A minibinder for a Marinimicrobia thioesterase

A tryptophan sits on a beta strand of a thioesterase from a Marinimicrobia bacterium, offering its broad aromatic ring to an approaching protein. Hydrophobic and charged residues from nearby strands and helices make up the rest of the site, where a 64-residue minibinder is modelled. The structures and binding outcomes described here all come from computational prediction, with nothing measured in the lab.

Target sequence: MIIKAKPEDFIFWTKAKTRWGDMDGLRHINHAAYLSYMETARMEWLEQLGFGNERWNSELGVILASAKVDYFSQIHHPEELDIGLAVPKIGRTSFDLLTGIFNKGKSKIIVQAVFVLVTFNYNQNKSIPVPKNIHTLSGKK

Starting binder: SLEELVERIVERLKKMNIPELEKALAIFNSINKNDKSLTSDERRGVGRLIMQSVNLIVAREAAQ

A model of the two together, with the target as the first chain:
């Protein structure tokens, strides 16, 4: 049984808009397009936490090690989306990123995913401990 | 606007010490988890305040 996340489970939010070209031949948003929306949200979140991006070398970056995606509902273009992020689990050099996609202003999740991210120093080519700001976000008091 | 309000709160957070930031973070977390009436834009704003508070706490701890 897949337990669906609710809006209150997420700590960071951003928005996305579908594009006509995101639809497949059945007029549904392509499953791969959801991963693209999620990746953009993840990059926005990581930048606010001090992780590097494509513009420069980074002592603090991530490697995507695995993903599990659950698709609950189909949508059509045009649609506005709310995307929520949370950190339900933290290891020594990796953490889980829970991601949820909702229709704008709705509380019923349409797609959810858990990504396993390895914190990584690209300058040294080594995994590194998960930084303190991620630990603090995970609901530690 | 809501964006302007969030920016004003962020500027105030930047002036806070660690104990004050920890109190602010606790308030923002409580709003995020418990206020069922938040709009999606409001949840986005609260999430930003959480993120900013955490980053400031960590930065100030590193400077001690």
């Amino acid at each position: 049984m897949i337990i669906k996340a609710k809006p209150e489970d997420f700590i960071f939010w951003t928005k996305a808009k579908t594009r006509w070209g995101d639809m497949d031949g059945l007029r549904h948003i392509n499953h791969a397009a959801y991963l693209s929306y999620m990746e953009t949200a993840r990059m926005e979140w990581l930048e606010q936490l001090g992780f590097g991006n494509e513009r420069w070398n980074s002592e603090l970056g991530v490697i995507l090690a695995s993903a599990k995606v659950d698709y609950f509902s189909q949508i059509h273009h045009p649609e506005e989306l709310d995307i929520g992020l949370a950190v339900p689990k933290i290891g020594r050099t990796s953490f889980d990123l829970l991601t949820g996609i909702f229709n704008k202003g709705k509380s019923k999740i349409i797609v959810q995913a858990v990504f396993v991210l390895v914190t990584f120093n690209y300058n040294q080519n080594k995994s590194i401990p998960v930084p303190k700001n991620i630990h603090t976000l995970s609901g530690k008091k | 606007s809501l964006e302007e309000l969030v920016e004003r709160i962020v500027e105030r957070l930047k002036k806070m010490n660690i104990p004050e930031l920890e109190k602010a973070l606790a308030i923002f977390n409580s709003i995020n988890k418990n206020d069922k009436s938040l709009t999606s834009d409001e949840r986005r704003g609260v999430g930003r305040l959480i993120m900013q508070s955490v980053n400031l706490i960590v930065a100030r701890e590193a400077a001690q």

Each variant carries one mutation and is compared with the parent sequence, meaning the best design so far.

The first mutation is R43->Y, in helix 3 of the binder, where the arginine lies against the target's P7 and W13. It is predicted to impair binding severely, and no reliable bound structure emerges. A rigid, neutral ring may be a poor substitute for a flexible, positive side chain here.

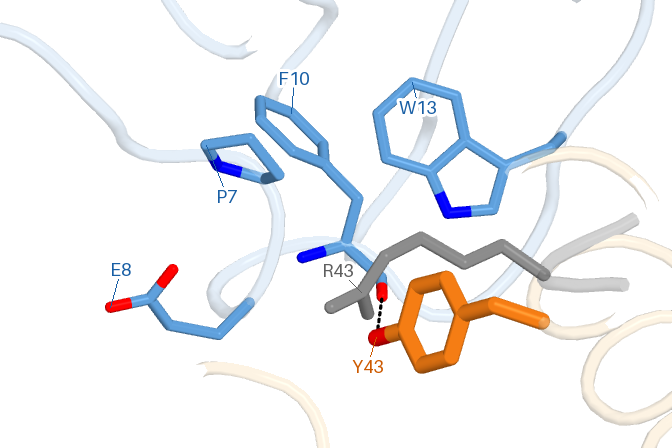
R43->Y, with the old side chain in gray, the new one in orange, and target residues P7, E8, F10 and W13 in blue. The close-ups each come from a single predicted structure, whose polar contacts are dashed; a bond that most other predictions lack is treated as absent in the text.

D41->N removes a negative charge from a helix 3 residue that has no consistent contact with the target. Predicted binding is essentially unchanged, and the parent sequence stays. The asparagine finds no lasting partner either, which probably explains the indifference.

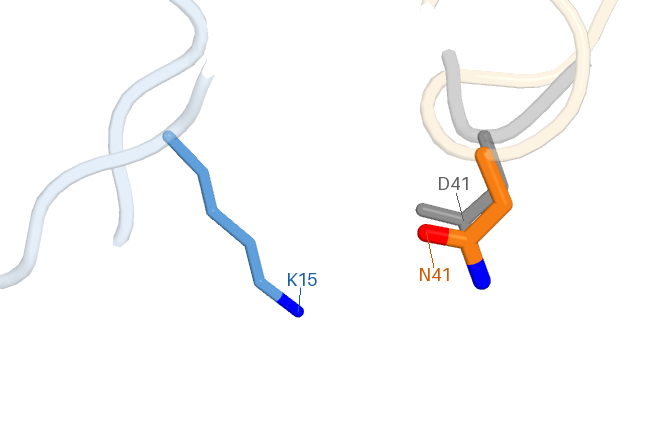
D41->N, shown with the target's K15.

S40->E replaces a helix 3 serine that hydrogen bonds to the target's D82. The variant ranks lower, and its placement on the target is uncertain. Glutamate is longer than serine and shares the charge of D82, so both crowding and repulsion are plausible.

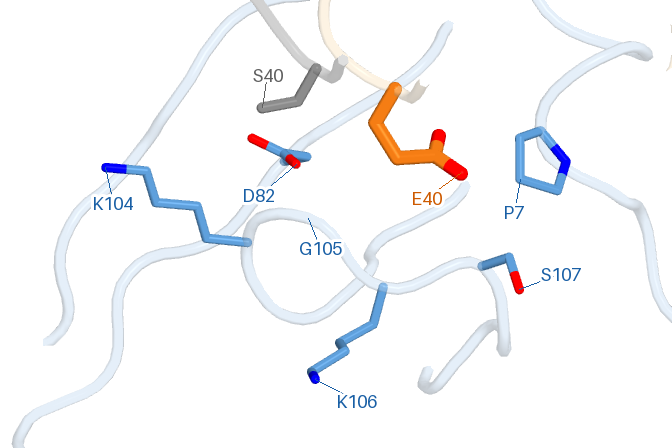
S40->E, with target residues including D82, K104 and G105.

In helix 2, N32->L exchanges an asparagine that hydrogen bonds to the backbone of the target's F10 for a hydrophobic residue of similar size. Predicted binding is greatly improved, and this becomes the parent sequence. The leucine rests against the target's I11 and W13, suggesting that covering nonpolar surface is worth more than the hydrogen bond. Elsewhere, the binder's S40 gains contact with K104 and a hydrogen bond to the backbone of G105, and its R44 reaches T14, while its K36 and R43 stop packing against E8 and P7, respectively.

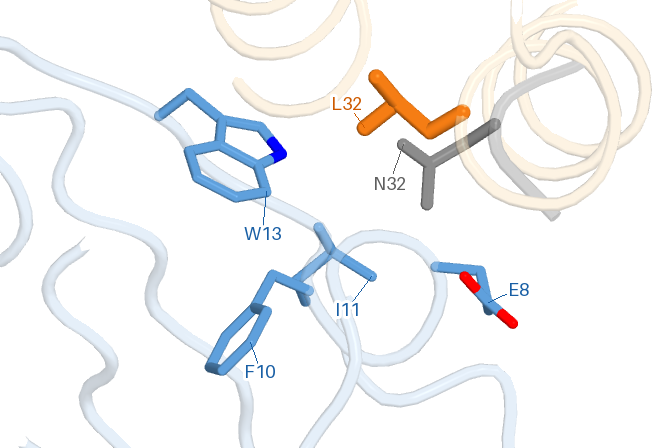
N32->L beside the target's E8, F10, I11 and W13.

S40->F puts a large ring in place of the serine, which now touches the target's D82, K104 and G105. This variant ranks far lower. The phenylalanine lies against the target's W13 and D82 but cannot make the serine's hydrogen bonds. Although the binder's R43 regains P7, its L32 loses W13 and its R44 loses packing with T14 and K15, so the bulk seems to disturb the surrounding fit.

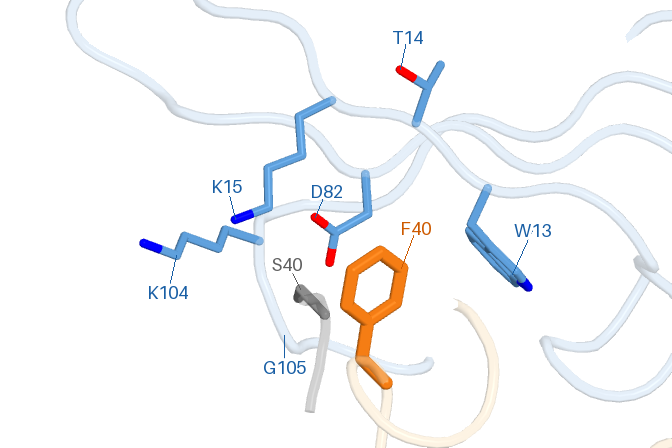
S40->F, with target residues including W13, D82, K104 and G105.

M51->F alters a helix 3 methionine nestled among the target's F12, W45, Q48, L49 and L137. The mutation is computed to be strongly unfavorable, leaving no dependable model of the complex. This largely hydrophobic patch probably accommodates a bendable chain better than a wide, flat ring.

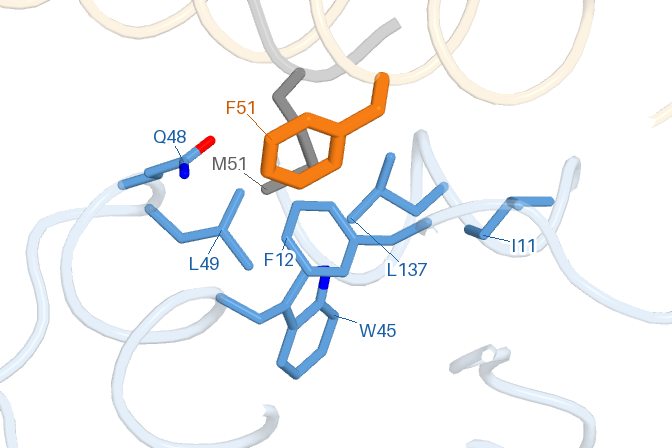
M51->F among the target's I11, F12, W45, Q48, L49 and L137.

R44->D reverses the charge of a helix 3 arginine that runs along the target's W13, T14 and K15, close to the lysine's own positive charge. Predicted binding is sharply reduced, and the binder has no clear position on the target. Aspartate might be expected to attract K15, but it is probably too short to replace the arginine's packing.

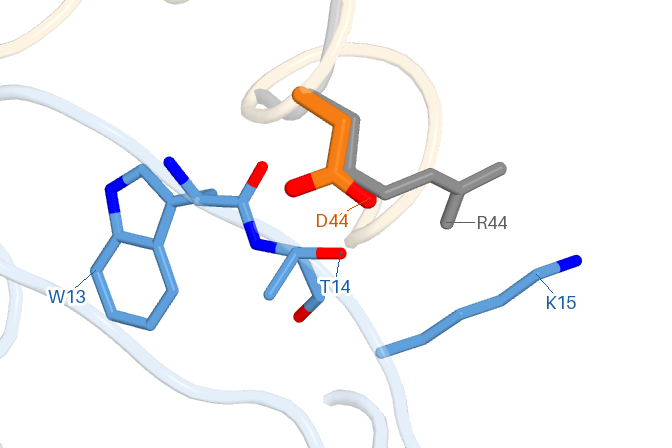
R44->D, overlaid on the parent's pose, with the target's W13, T14 and K15.

Farther along helix 3, N55->W replaces an asparagine that hydrogen bonds to the backbone of the target's Q48. The variant ranks much lower, with no trustworthy bound arrangement. Tryptophan likely cannot reproduce the small amide's hydrogen bond geometry.

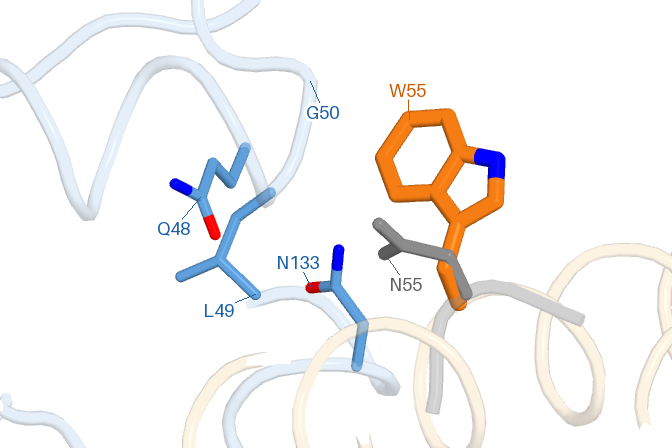
N55->W near the target's Q48, L49, G50 and N133.

N29->H changes a helix 2 asparagine that only grazes the target's I11. It is predicted to improve binding and joins L32 in the parent sequence. The histidine packs against I11 and hydrogen bonds to the backbone of the target's L137, so a ring with polar nitrogens appears to serve both purposes. Meanwhile, packing against the target's K132 passes from the binder's V58 to its E61, and its L32 loses contact with W13.

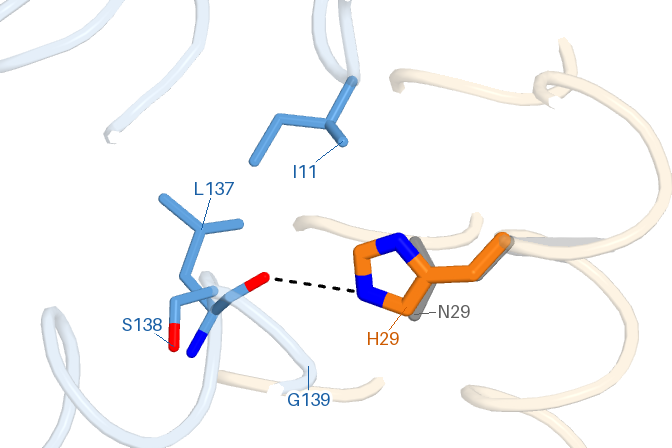
N29->H with the target's I11, L137, S138 and G139.

One turn along helix 2, K33->F replaces a lysine that leans on the target's E8. Predicted binding is greatly reduced. The phenylalanine contacts the target's I11 and G139, while the binder's H29 loses I11. The binder's S40 and R44 also let go of G105 and T14, though its R43 gains P7. The ring may displace the histidine, and it removes a positive charge beside the target's acidic E8 and D9.

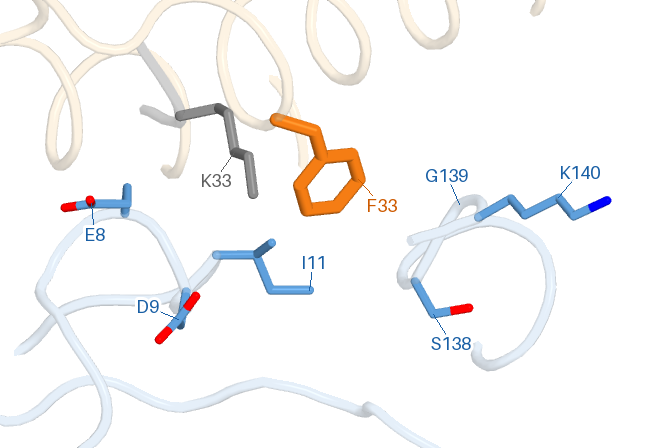
K33->F, with target residues including E8, D9, I11 and G139.

L32->F enlarges the binder's leucine, currently resting on the target's I11. This is computed to be highly unfavorable, and the complex cannot be modelled with confidence. Both residues are hydrophobic, so size or shape is the likely problem.

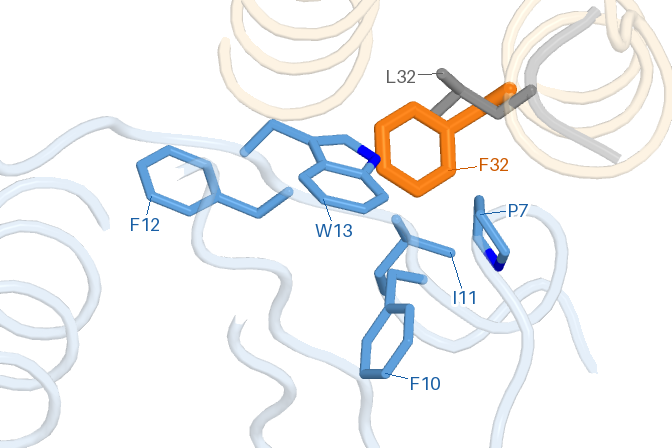
L32->F, superimposed on the parent's pose, with the target's P7, F10, I11, F12 and W13.

R43->H returns to the arginine that, in this parent sequence, packs against the target's W13 and forms a salt bridge with D82. The variant ranks far lower and lacks a well-defined placement. Histidine is shorter and mostly neutral, so it probably supplies neither the reach nor the charge.

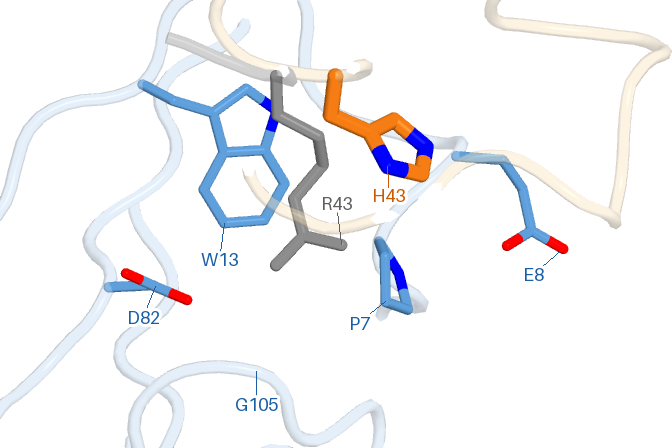
R43->H with the target's P7, E8, W13, D82 and G105.

L32->E puts an acid where the binder's leucine meets the target's I11. It is predicted to impair binding heavily, and no convincing complex results. A carboxylate would presumably be costly to bury against nonpolar surface, and the target's E8 may repel it.

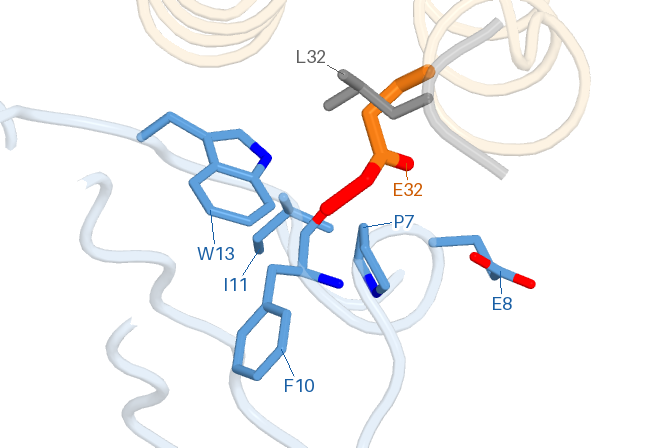
L32->E beside the target's P7, E8, F10, I11 and W13.

Near the end of helix 3, E61->Q neutralizes a glutamate that packs against the target's K132 and forms a salt bridge with it. Predicted binding is about the same, so E61 stays. The glutamine only brushes the lysine, suggesting that this ion pair adds little, as is common where water competes for the charges.

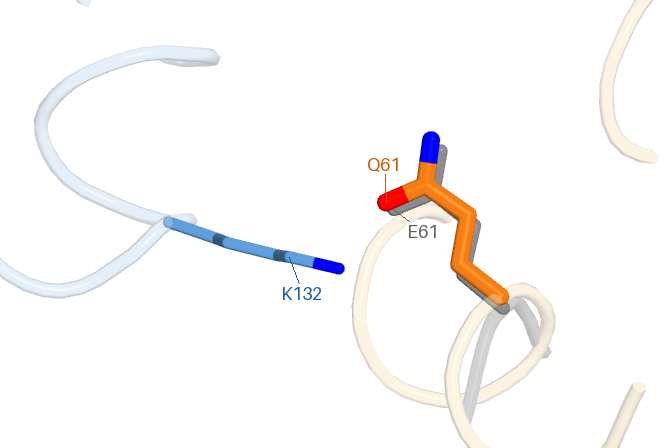
E61->Q and the target's K132.

N55->A trims away the binder's amide that hydrogen bonds to the backbone of the target's Q48. Predicted binding is much reduced, and the binding geometry is left in doubt. With both a large and a small replacement faring badly, loss of the hydrogen bond is the simplest explanation.

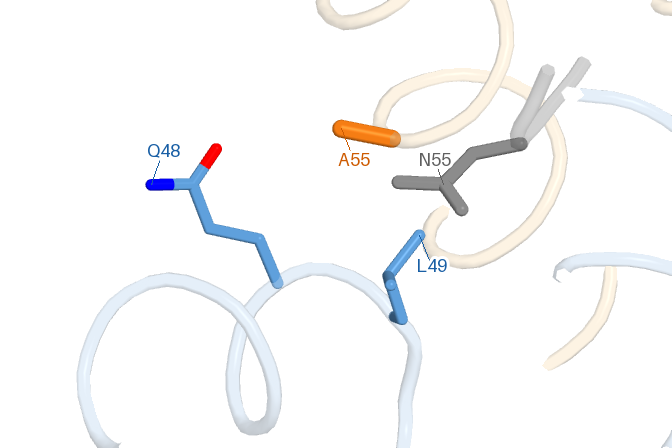
N55->A next to the target's Q48 and L49.

L32->V shortens the binder's leucine that lies against the target's I11. The variant ranks higher and becomes the parent sequence. The valine contacts the target's E8 instead, and the binder's L25, K36 and R43 gain packing with T136, E8 and P7, respectively. Its S40 gives up the hydrogen bonds to D82 and G105, and its R44 leaves T14. A smaller nonpolar residue may let helix 2 settle closer, though these contacts alone do not explain why the trade is favorable.

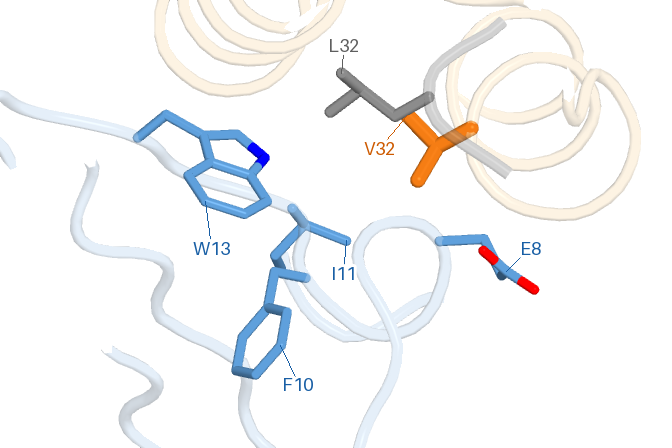
L32->V with the target's E8, F10, I11 and W13.

R43->P introduces proline where the binder's arginine now touches the target's P7, E8 and W13. The mutation is computed to be very unfavorable, with no reliable fit to the target. Like tyrosine and histidine, proline lacks the long, positive side chain that seems to matter here, and it may also distort helix 3.

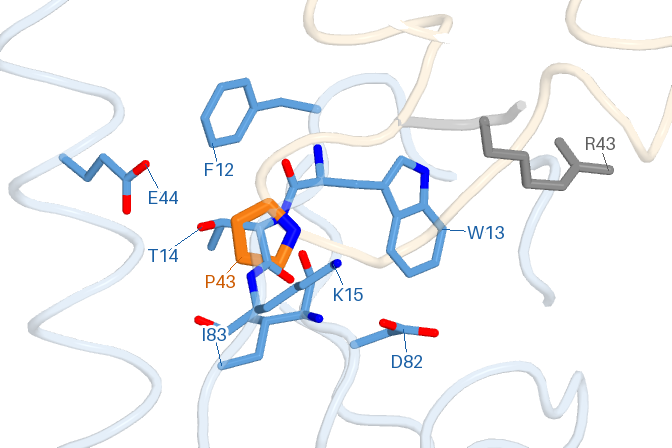
R43->P, laid onto the parent's pose, with target residues including W13, T14, K15 and D82.

The best design overall carries N29->H/N32->V. It ranks far higher than the start, and its interface is predicted with confidence.

Final binder: SLEELVERIVERLKKMNIPELEKALAIFHSIVKNDKSLTSDERRGVGRLIMQSVNLIVAREAAQ

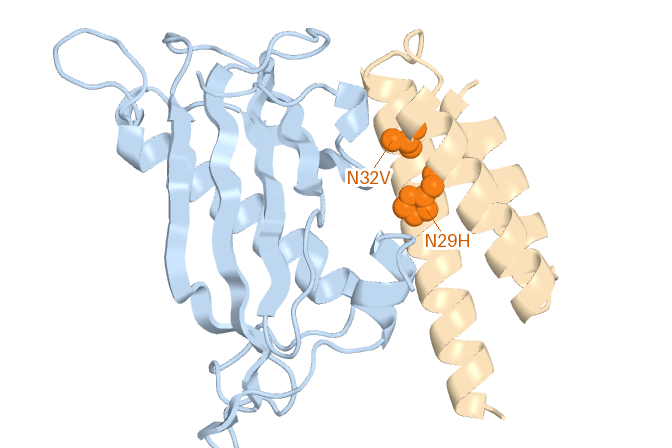
The final complex, with the target in pale blue, the binder in pale orange, and side chains that differ from the start as orange spheres.

For this target, the predictions favor a binder whose helix 3 lays long arginines at positions 43 and 44 against the target's W13, fits a flexible methionine at 51 among F12, W45 and L49, and offers an asparagine at 55 to the backbone of Q48. On helix 2, they favor a compact hydrophobic residue at 32, with valine ahead of leucine, and a histidine at 29 that reaches the target's I11 and the backbone of L137. Lysine is preferred to phenylalanine at 33, where it pairs with the target's D9 in the final model.

The binder's D41 and E61 can each become an amide with little predicted effect. The changes the predictions argue against are bulky aromatics at binder positions 32, 33, 40, 43, 51 and 55, acids at 32, 40 and 44, histidine or proline at 43, and removal of the amide at 55.